A site built from helices and their adjoining loops, with charged side chains, backbone polar groups and nonpolar patches close together, poses an awkward chemical problem: a binder must cover the greasy parts while compensating the polar groups it takes out of water. Here that surface belonged to an Asp23/Gls24 family envelope stress response protein from Bacillota, and the binder was a nanobody. All structures and outcomes were computed predictions about the interface, not measurements.

Target sequence: MTTKIDNEYGSILISDNIVRTIASETAMTCYGIVGLAYKNLSDGFLMLLNKDNMSKGVKVYTKNNKIIIDLTVVLEYGTKIAVVCQNIIDTVKYSVENKTGLEVECVNVLVQDMRINEGK

Starting nanobody: EVQLVESGGGLVQPGGSLRLSCAASGFSSSDISNIGWVRRAPGKGEELVAQIIPRFGITWYADSVKGRFTISADISKNTAYLQMNSLRVEDTAVYYCARRVLSREGGTVRQYWGQGTLVTVSS

In silico complex, binder last:
């Protein structure tokens, strides 16, 4: 799917994949995230994503020429979920808007699991 | 190897100002990183105070410090700063610099911590 920005000189077409890439990379750097995740509907197994499939943890929708971003995350055990998620929401919204010029209506965060972060 | 060194803590009166520095070494310029300040006060858990993603110029602040603290980064010096103005007794804590780095190769995140710098706000 592609979102279009018009200006006086022409149009800029931005694919969903660009938005998913920016959102996933930004989210992965946020404090308290262990990783993005995907739940396979056929077996219900929750999979932590890597660089090759990281965008599967991000869904992008367009409504009224604004975008909605849904993230599925696993958080570090012992963190305050509300604070961590608000940081993710704010940071991803600003990152996508600044890099693309698109307007982000909202970022939704699904916390699927919490795990001990052994890399700390 | 990666190192983070905090400095700039100290004793200050309420209403005063301090500037914290976090100098970093051993990081690749191709990685996306998020630099933040986390504080721990006696009897309280960790509190994320502020973050910056220098590559994108994006900042974030906890509600408790909005309007009083400013985070910034000097990419050429590999240093992040936290300007703390209008300090309150409640800001007394050990402040840790934290850096999260997303590896381009594996899509994995590594988190590094400094040793902390004490900020005491008292009259």
């Amino acid at each position: 799917m592609t979102t279009k920005i018009d200006n006086e000189y022409g149009s800029i077409l931005i694919s969903d994949n660009i938005v998913r890439t920016i959102a996933s990379e930004t989210a992965m750097t946020c404090y308290g995230i262990v990783g993005l995740a995907y739940k396979n509907l056929s077996d219900g197994f929750l999979m932590l994503l890597n660089k090759d499939n990281m965008s599967k943890g991000v869904k992008v929708y367009t409504k009224n020429n604004k975008i909605i971003i849904d993230l599925t995350v696993v958080l570090e055990y012992g963190t305050k979920i509300a604070v961590v998620c608000q940081n993710i929401i704010d940071t991803v919204k600003y990152s996508v808007e600044n890099k693309t010029g698109l307007e982000v209506e909202c970022v939704n965060v699904l916390v699927q699991d919490m795990r001990i972060n052994e890399g700390k | 190897e990666v190192q983070l060194v905090e400095s700039g803590g100290g004793l200050v009166q309420p209403g005063g100002s301090l500037r914290l520095s976090c100098a970093a070494s051993g990081f690749s310029s191709s990685d996306i990183s998020n630099i933040g300040w986390v504080r721990r006060a006696p009897g309280k858990g960790e509190e994320l105070v502020a973050q910056i993603i220098p590559r994108f110029g994006i900042t974030w602040y906890a509600d408790s410090v909005k309007g009083r603290f400013t985070i910034s980064a000097d990419i050429s010096k590999n240093t992040a700063y936290l300007q703390m103005n209008s300090l309150r007794v409640e800001d007394t804590a050990v402040y840790y610099c934290a850096r999260r780095v997303l590896s381009r190769e594996g899509g994995t995140v590594r988190q590094y911590w400094g040793q902390g710098t004490l900020v005491t706000v008292s009259s």

Numbering is sequential along each chain and follows no antibody scheme. In the starting model, the binder's framework residues Val38, Glu46, Leu48 and Trp113 gathered around target Tyr31. CDR2 lay against helical target residues from Asn87 to Lys99, while CDR1 and CDR3 met the stretch from Glu25 to Ile33, with CDR3 also reaching target Lys51. This design was the first running best.

The model suggested that Arg100→Asp, in CDR3, left affinity far lower than before. The arginine had hydrogen-bonded to the backbone of target Met28, Thr29, Cys30 and Ile33, and the variant could not be placed reliably. A short carboxylate probably could not stand in for a long side chain donating hydrogen bonds to backbone carbonyls.

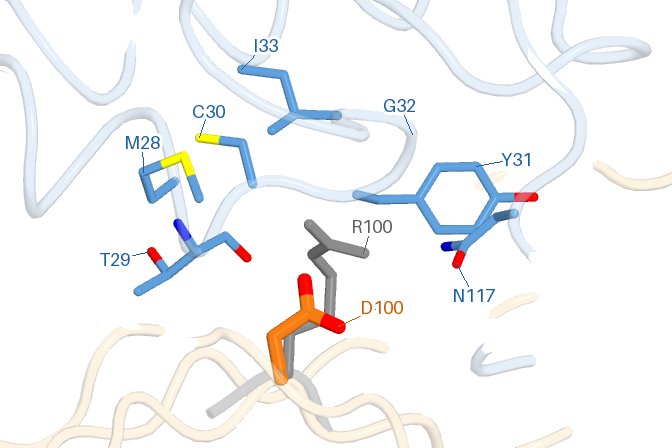
Arg100→Asp laid onto the earlier design's pose, with the old side chain gray, the new one orange, and target residues including Met28, Thr29, Cys30 and Ile33 blue. These views use one predicted model apiece and draw its polar contacts as dashes; the discussion ignores those that don't recur across predictions.

After Leu102→Asn, also in CDR3, the binder showed a predicted loss in affinity relative to the running best. Leucine had rested against target Glu25, whose methylene groups offer nonpolar surface despite the terminal charge. The new binding geometry was uncertain, but a polar amide would plausibly cover that surface less well.

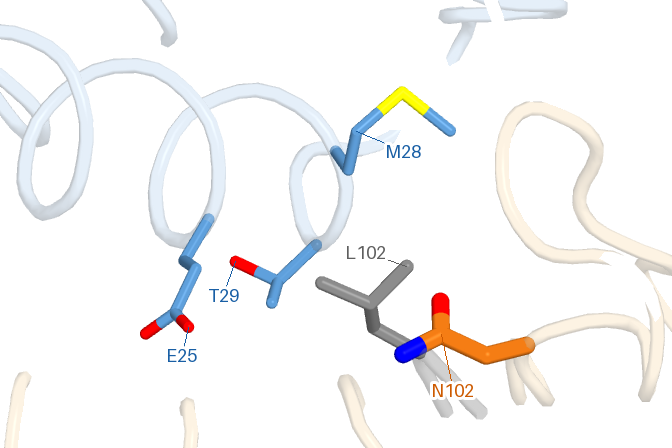
Leu102→Asn with target Glu25, Met28 and Thr29.

The sequence containing Val109→Leu was predicted to bind with essentially unchanged tightness. Both side chains at this CDR3 position lay against target Met28, whose flexible, nonpolar side chain apparently accommodated either. Valine stayed.

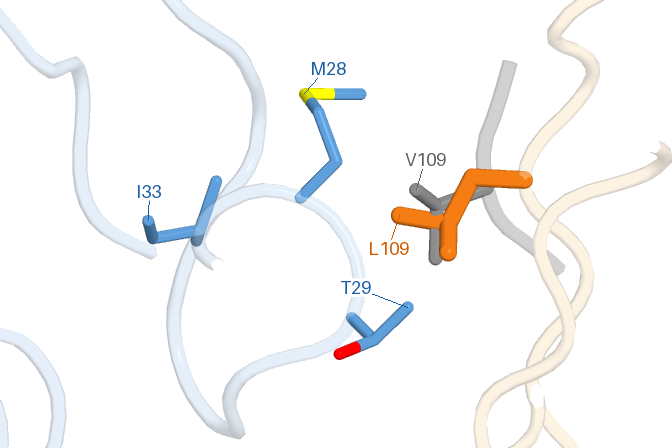
Val109→Leu with target Met28, Thr29 and Ile33.

Under Asn34→Tyr, in CDR1, computed affinity went down sharply. Asparagine had sat against target Thr29 and hydrogen-bonded to its backbone. No dependable complex emerged with tyrosine, whose ring may have been too large so near the target's main chain.

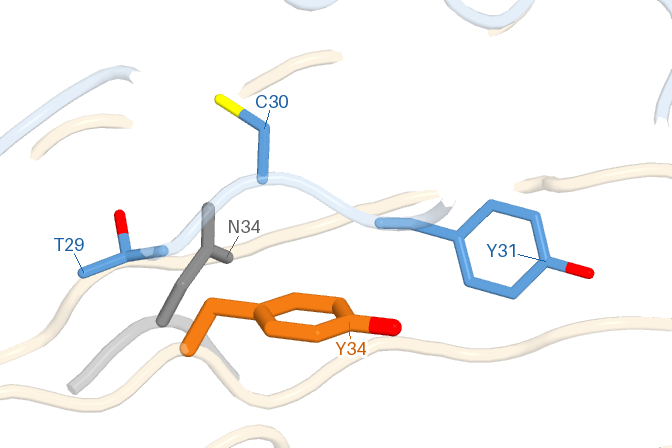
Asn34→Tyr with target Thr29, Cys30 and Tyr31.

Following Leu102→Arg, modelled binding was greatly reduced. Arginine might seem a natural partner for target Glu25, which the leucine had touched, but the model found no trustworthy arrangement for it. A compact nonpolar fit seemed to matter more here than an opposite charge.

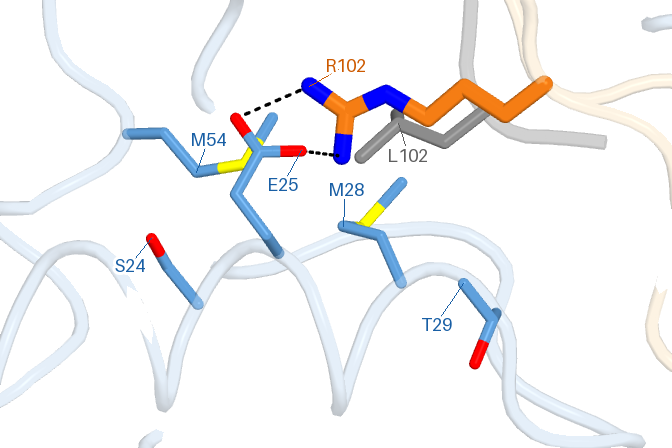
Leu102→Arg with target Ser24, Glu25, Met28, Thr29 and Met54.

The predicted affinity of the Phe56→Val variant, set against the running best, came out about even. This CDR2 phenylalanine had leaned on target Lys99, whereas valine only grazed it, suggesting that the ring contact was worth little. The replacement was not kept.

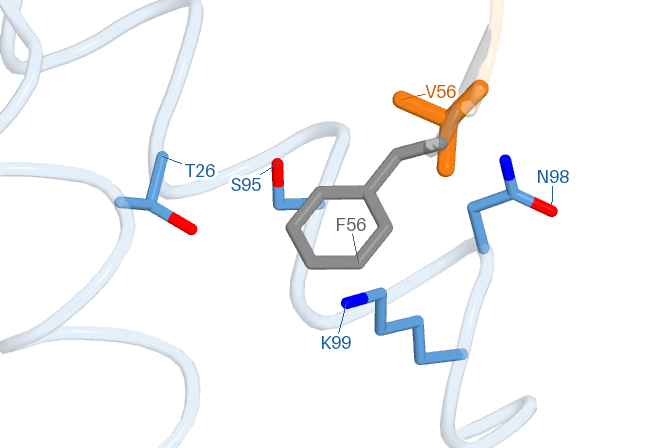
Phe56→Val with target Thr26, Ser95, Asn98 and Lys99.

The model suggested that Arg104→Tyr, in CDR3, left affinity about where it was. Arginine had made no consistent target contact. The tyrosine's backbone formed a hydrogen bond to target Lys51, while the backbone of binder Glu105 lost its own to that residue. The exchange may simply have cancelled out, and arginine remained.

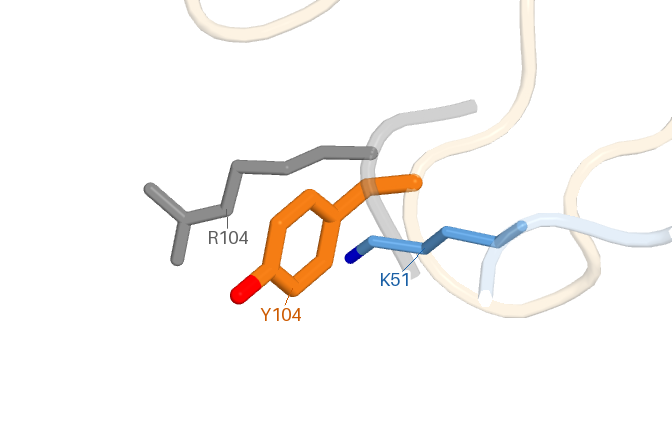
Arg104→Tyr with target Lys51.

After Val109→Phe, the binder lost predicted affinity relative to the running best. Valine's contact with target Met28 gave way to a complex too uncertain to interpret. Since leucine had been tolerated, the larger, rigid ring probably exceeded the available room.

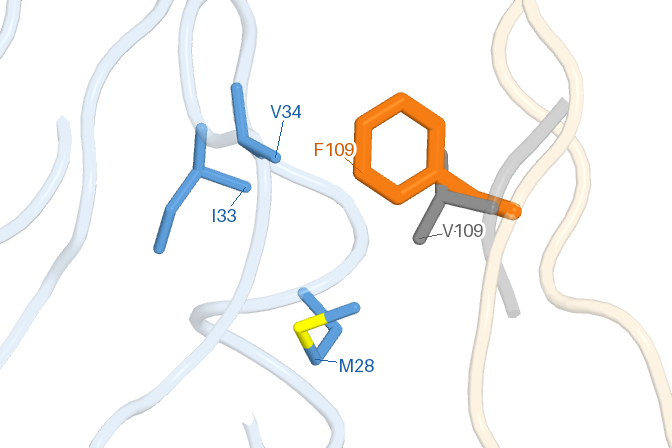
Val109→Phe with target Met28, Ile33 and Val34.

The sequence containing Gly106→Trp, in CDR3, bound about as tightly as the running best in the model. Like glycine, tryptophan only brushed target Lys51, so its indole apparently found little to cover. The starting design remained the running best.

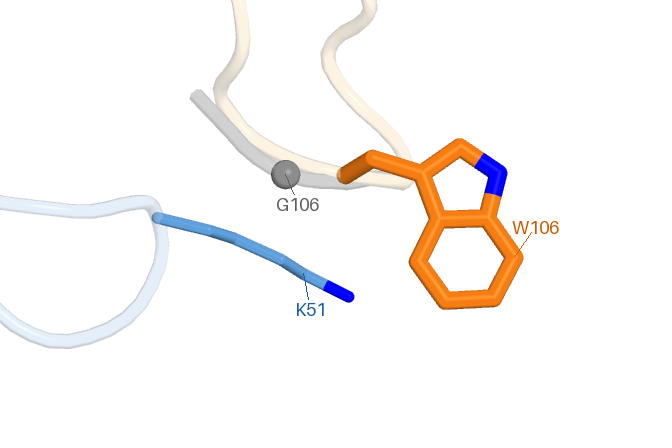
Gly106→Trp with target Lys51.

Under Asn34→Ser, predicted affinity went up, and this variant became the running best. Serine preserved both the contact with target Thr29 and the hydrogen bond to its backbone, while binder Ile58 gained a contact with target Thr91. The smaller side chain may have let the surfaces settle closer together, consistent with tyrosine's poor showing here.

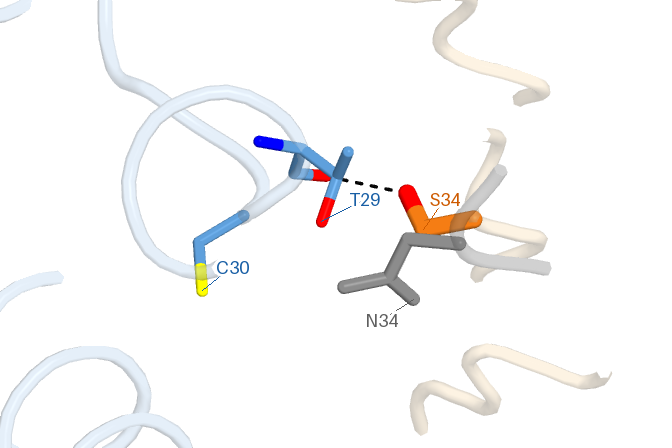
Asn34→Ser with target Thr29 and Cys30.

Following Gly107→Met, in CDR3, computed binding was enhanced, and the replacement was carried forward alongside Ser34. Glycine had only skimmed target Met28, Leu49, Asn50, Lys51 and Met54. Methionine nestled against target Ser24, Glu25, Asn50, Lys51 and Met54. Its flexible, nonpolar side chain likely filled space that glycine had left empty.

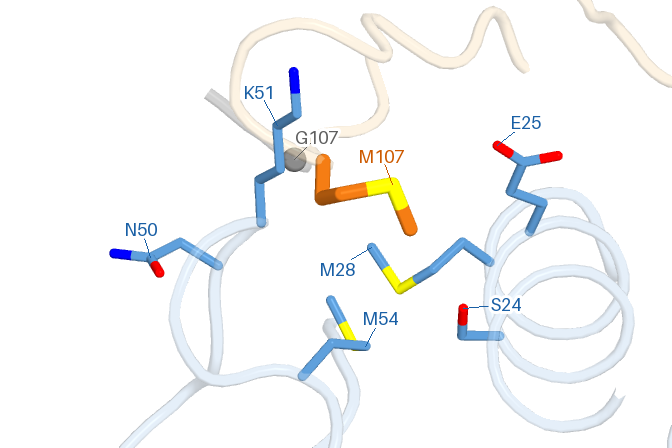
Gly107→Met with target Ser24, Glu25, Met28, Asn50, Lys51 and Met54.

The modelled affinity of the Gly106→Thr variant came out ahead, making it the new running best. The position's own contacts did not explain this: glycine had been marginally in touch with target Asn50 and Lys51, and threonine only with Lys51. Binder Arg104, however, now lay against target Glu25. A β-branched residue may have restricted the loop in a useful way. Tryptophan had been neutral here, though in a binder lacking Ser34 and Met107.

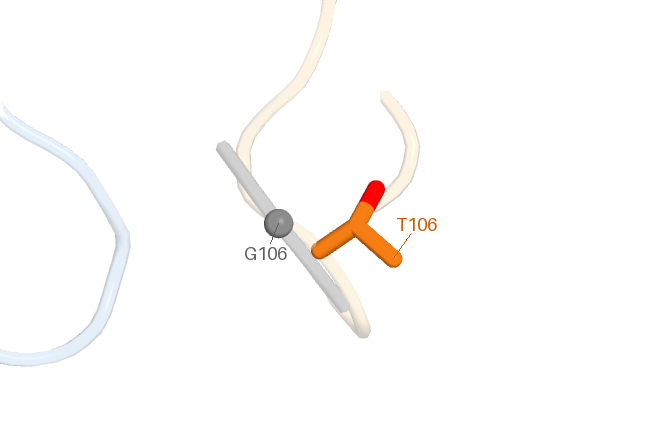
Gly106→Thr, with no target residue near enough to be drawn.

The model suggested that Leu102→His left affinity far lower than before. Leucine had by now been contacting target Glu25 and Thr29, whereas histidine met Glu25 and Met28. Binder Met107 also traded its contact with target Glu25 for one with Asn50. The polar ring seemed to disturb the local fit, in keeping with the losses predicted for asparagine and arginine.

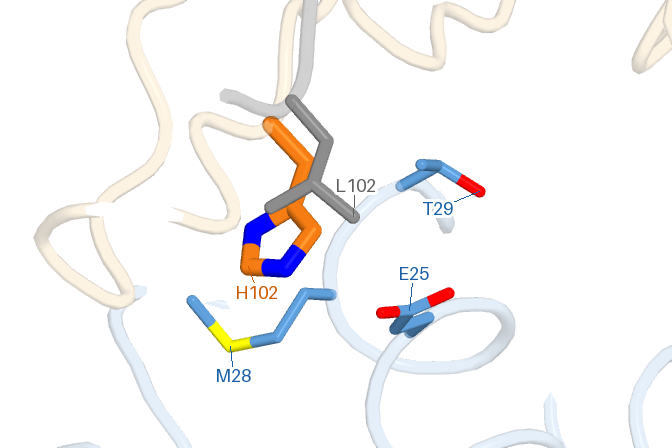
Leu102→His with target Glu25, Met28 and Thr29.

After Phe56→Tyr, predicted affinity was on a par with the running best. Phenylalanine made only glancing contact with target Asn98 and Lys99 in this background, while tyrosine lay against Lys99 and hydrogen-bonded to it. That bond may have done little more than replace bonds to water, and it was not carried forward.

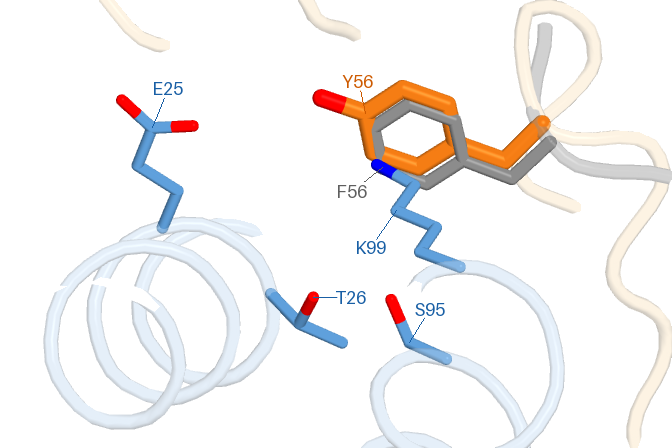
Phe56→Tyr with target Glu25, Thr26, Ser95 and Lys99.

The sequence containing Glu105→Trp, in CDR3, was expected to bind with much the same tightness. Both residues scarcely reached target Lys51, which would explain why exchanging a charge for a large ring mattered so little. Glutamate was retained.

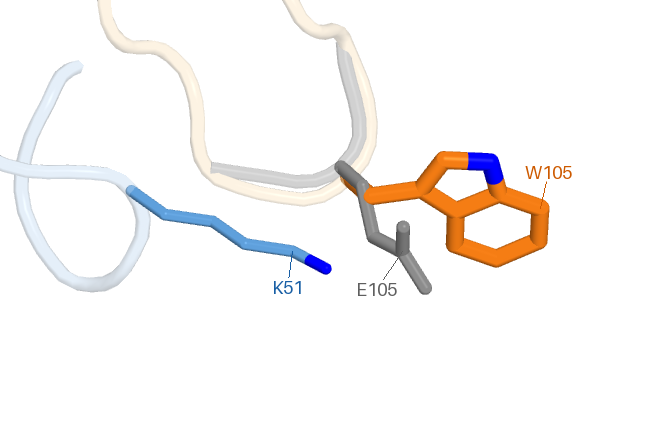
Glu105→Trp with target Lys51.

Under Ser34→Tyr, computed affinity fell steeply. Tyrosine pressed against target Thr29 and Cys30 but lacked serine's hydrogen bond to the Thr29 backbone, and binder Trp60 lost contact with target Gln86. As with the earlier tyrosine here, excess bulk was the likely cause.

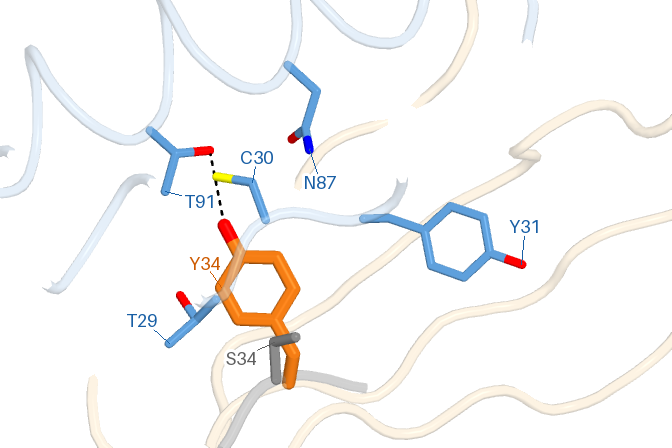
Ser34→Tyr with target Thr29, Cys30, Tyr31, Asn87 and Thr91.

The best design overall therefore carried Asn34→Ser + Gly106→Thr + Gly107→Met. Its predicted binding ranked far above that of the start, and its interface was modelled with moderate confidence.

Final nanobody: EVQLVESGGGLVQPGGSLRLSCAASGFSSSDISSIGWVRRAPGKGEELVAQIIPRFGITWYADSVKGRFTISADISKNTAYLQMNSLRVEDTAVYYCARRVLSRETMTVRQYWGQGTLVTVSS

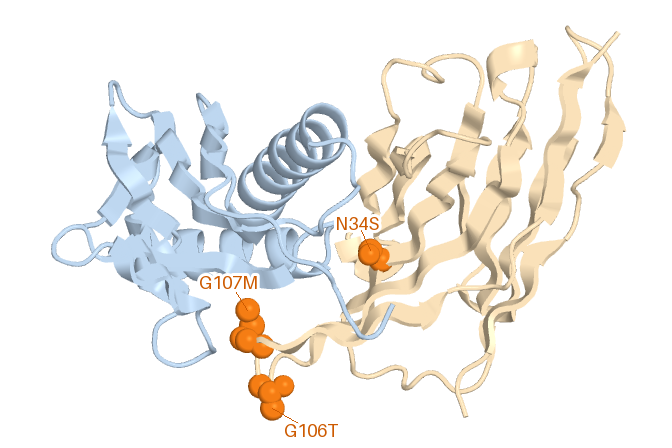
The whole final complex, with the target pale blue, the binder pale orange and the side chains that differ from the start as orange spheres.

Taken together, the predictions favored a binder that engaged the target's backbone where helix gave way to loop, from Met28 to Ile33. That meant arginine at binder position 100 and a small hydrogen-bonding residue at 34, where serine did best. Nearby they favored well-sized nonpolar side chains: Leu102 against target Glu25 and Thr29, Met107 against target Ser24, Glu25, Lys51 and Met54, and valine or leucine at 109 against target Met28. Binder Thr106 seemed to help indirectly, and in the final model binder Arg104 formed a salt bridge with target Glu25. The framework contacts around target Tyr31 persisted, as did those of binder Gln51, Ile58 and Trp60 along the target's Asn87 to Ser95 stretch, but those positions were never varied.

Binder positions 56 and 105 were indifferent to the replacements tried, so extra bulk or a new hydrogen bond was not enough in itself. What the predictions argued against was an acid in place of the binder's Arg100, a polar or charged residue at 102, and a bulky aromatic ring at 34 or 109.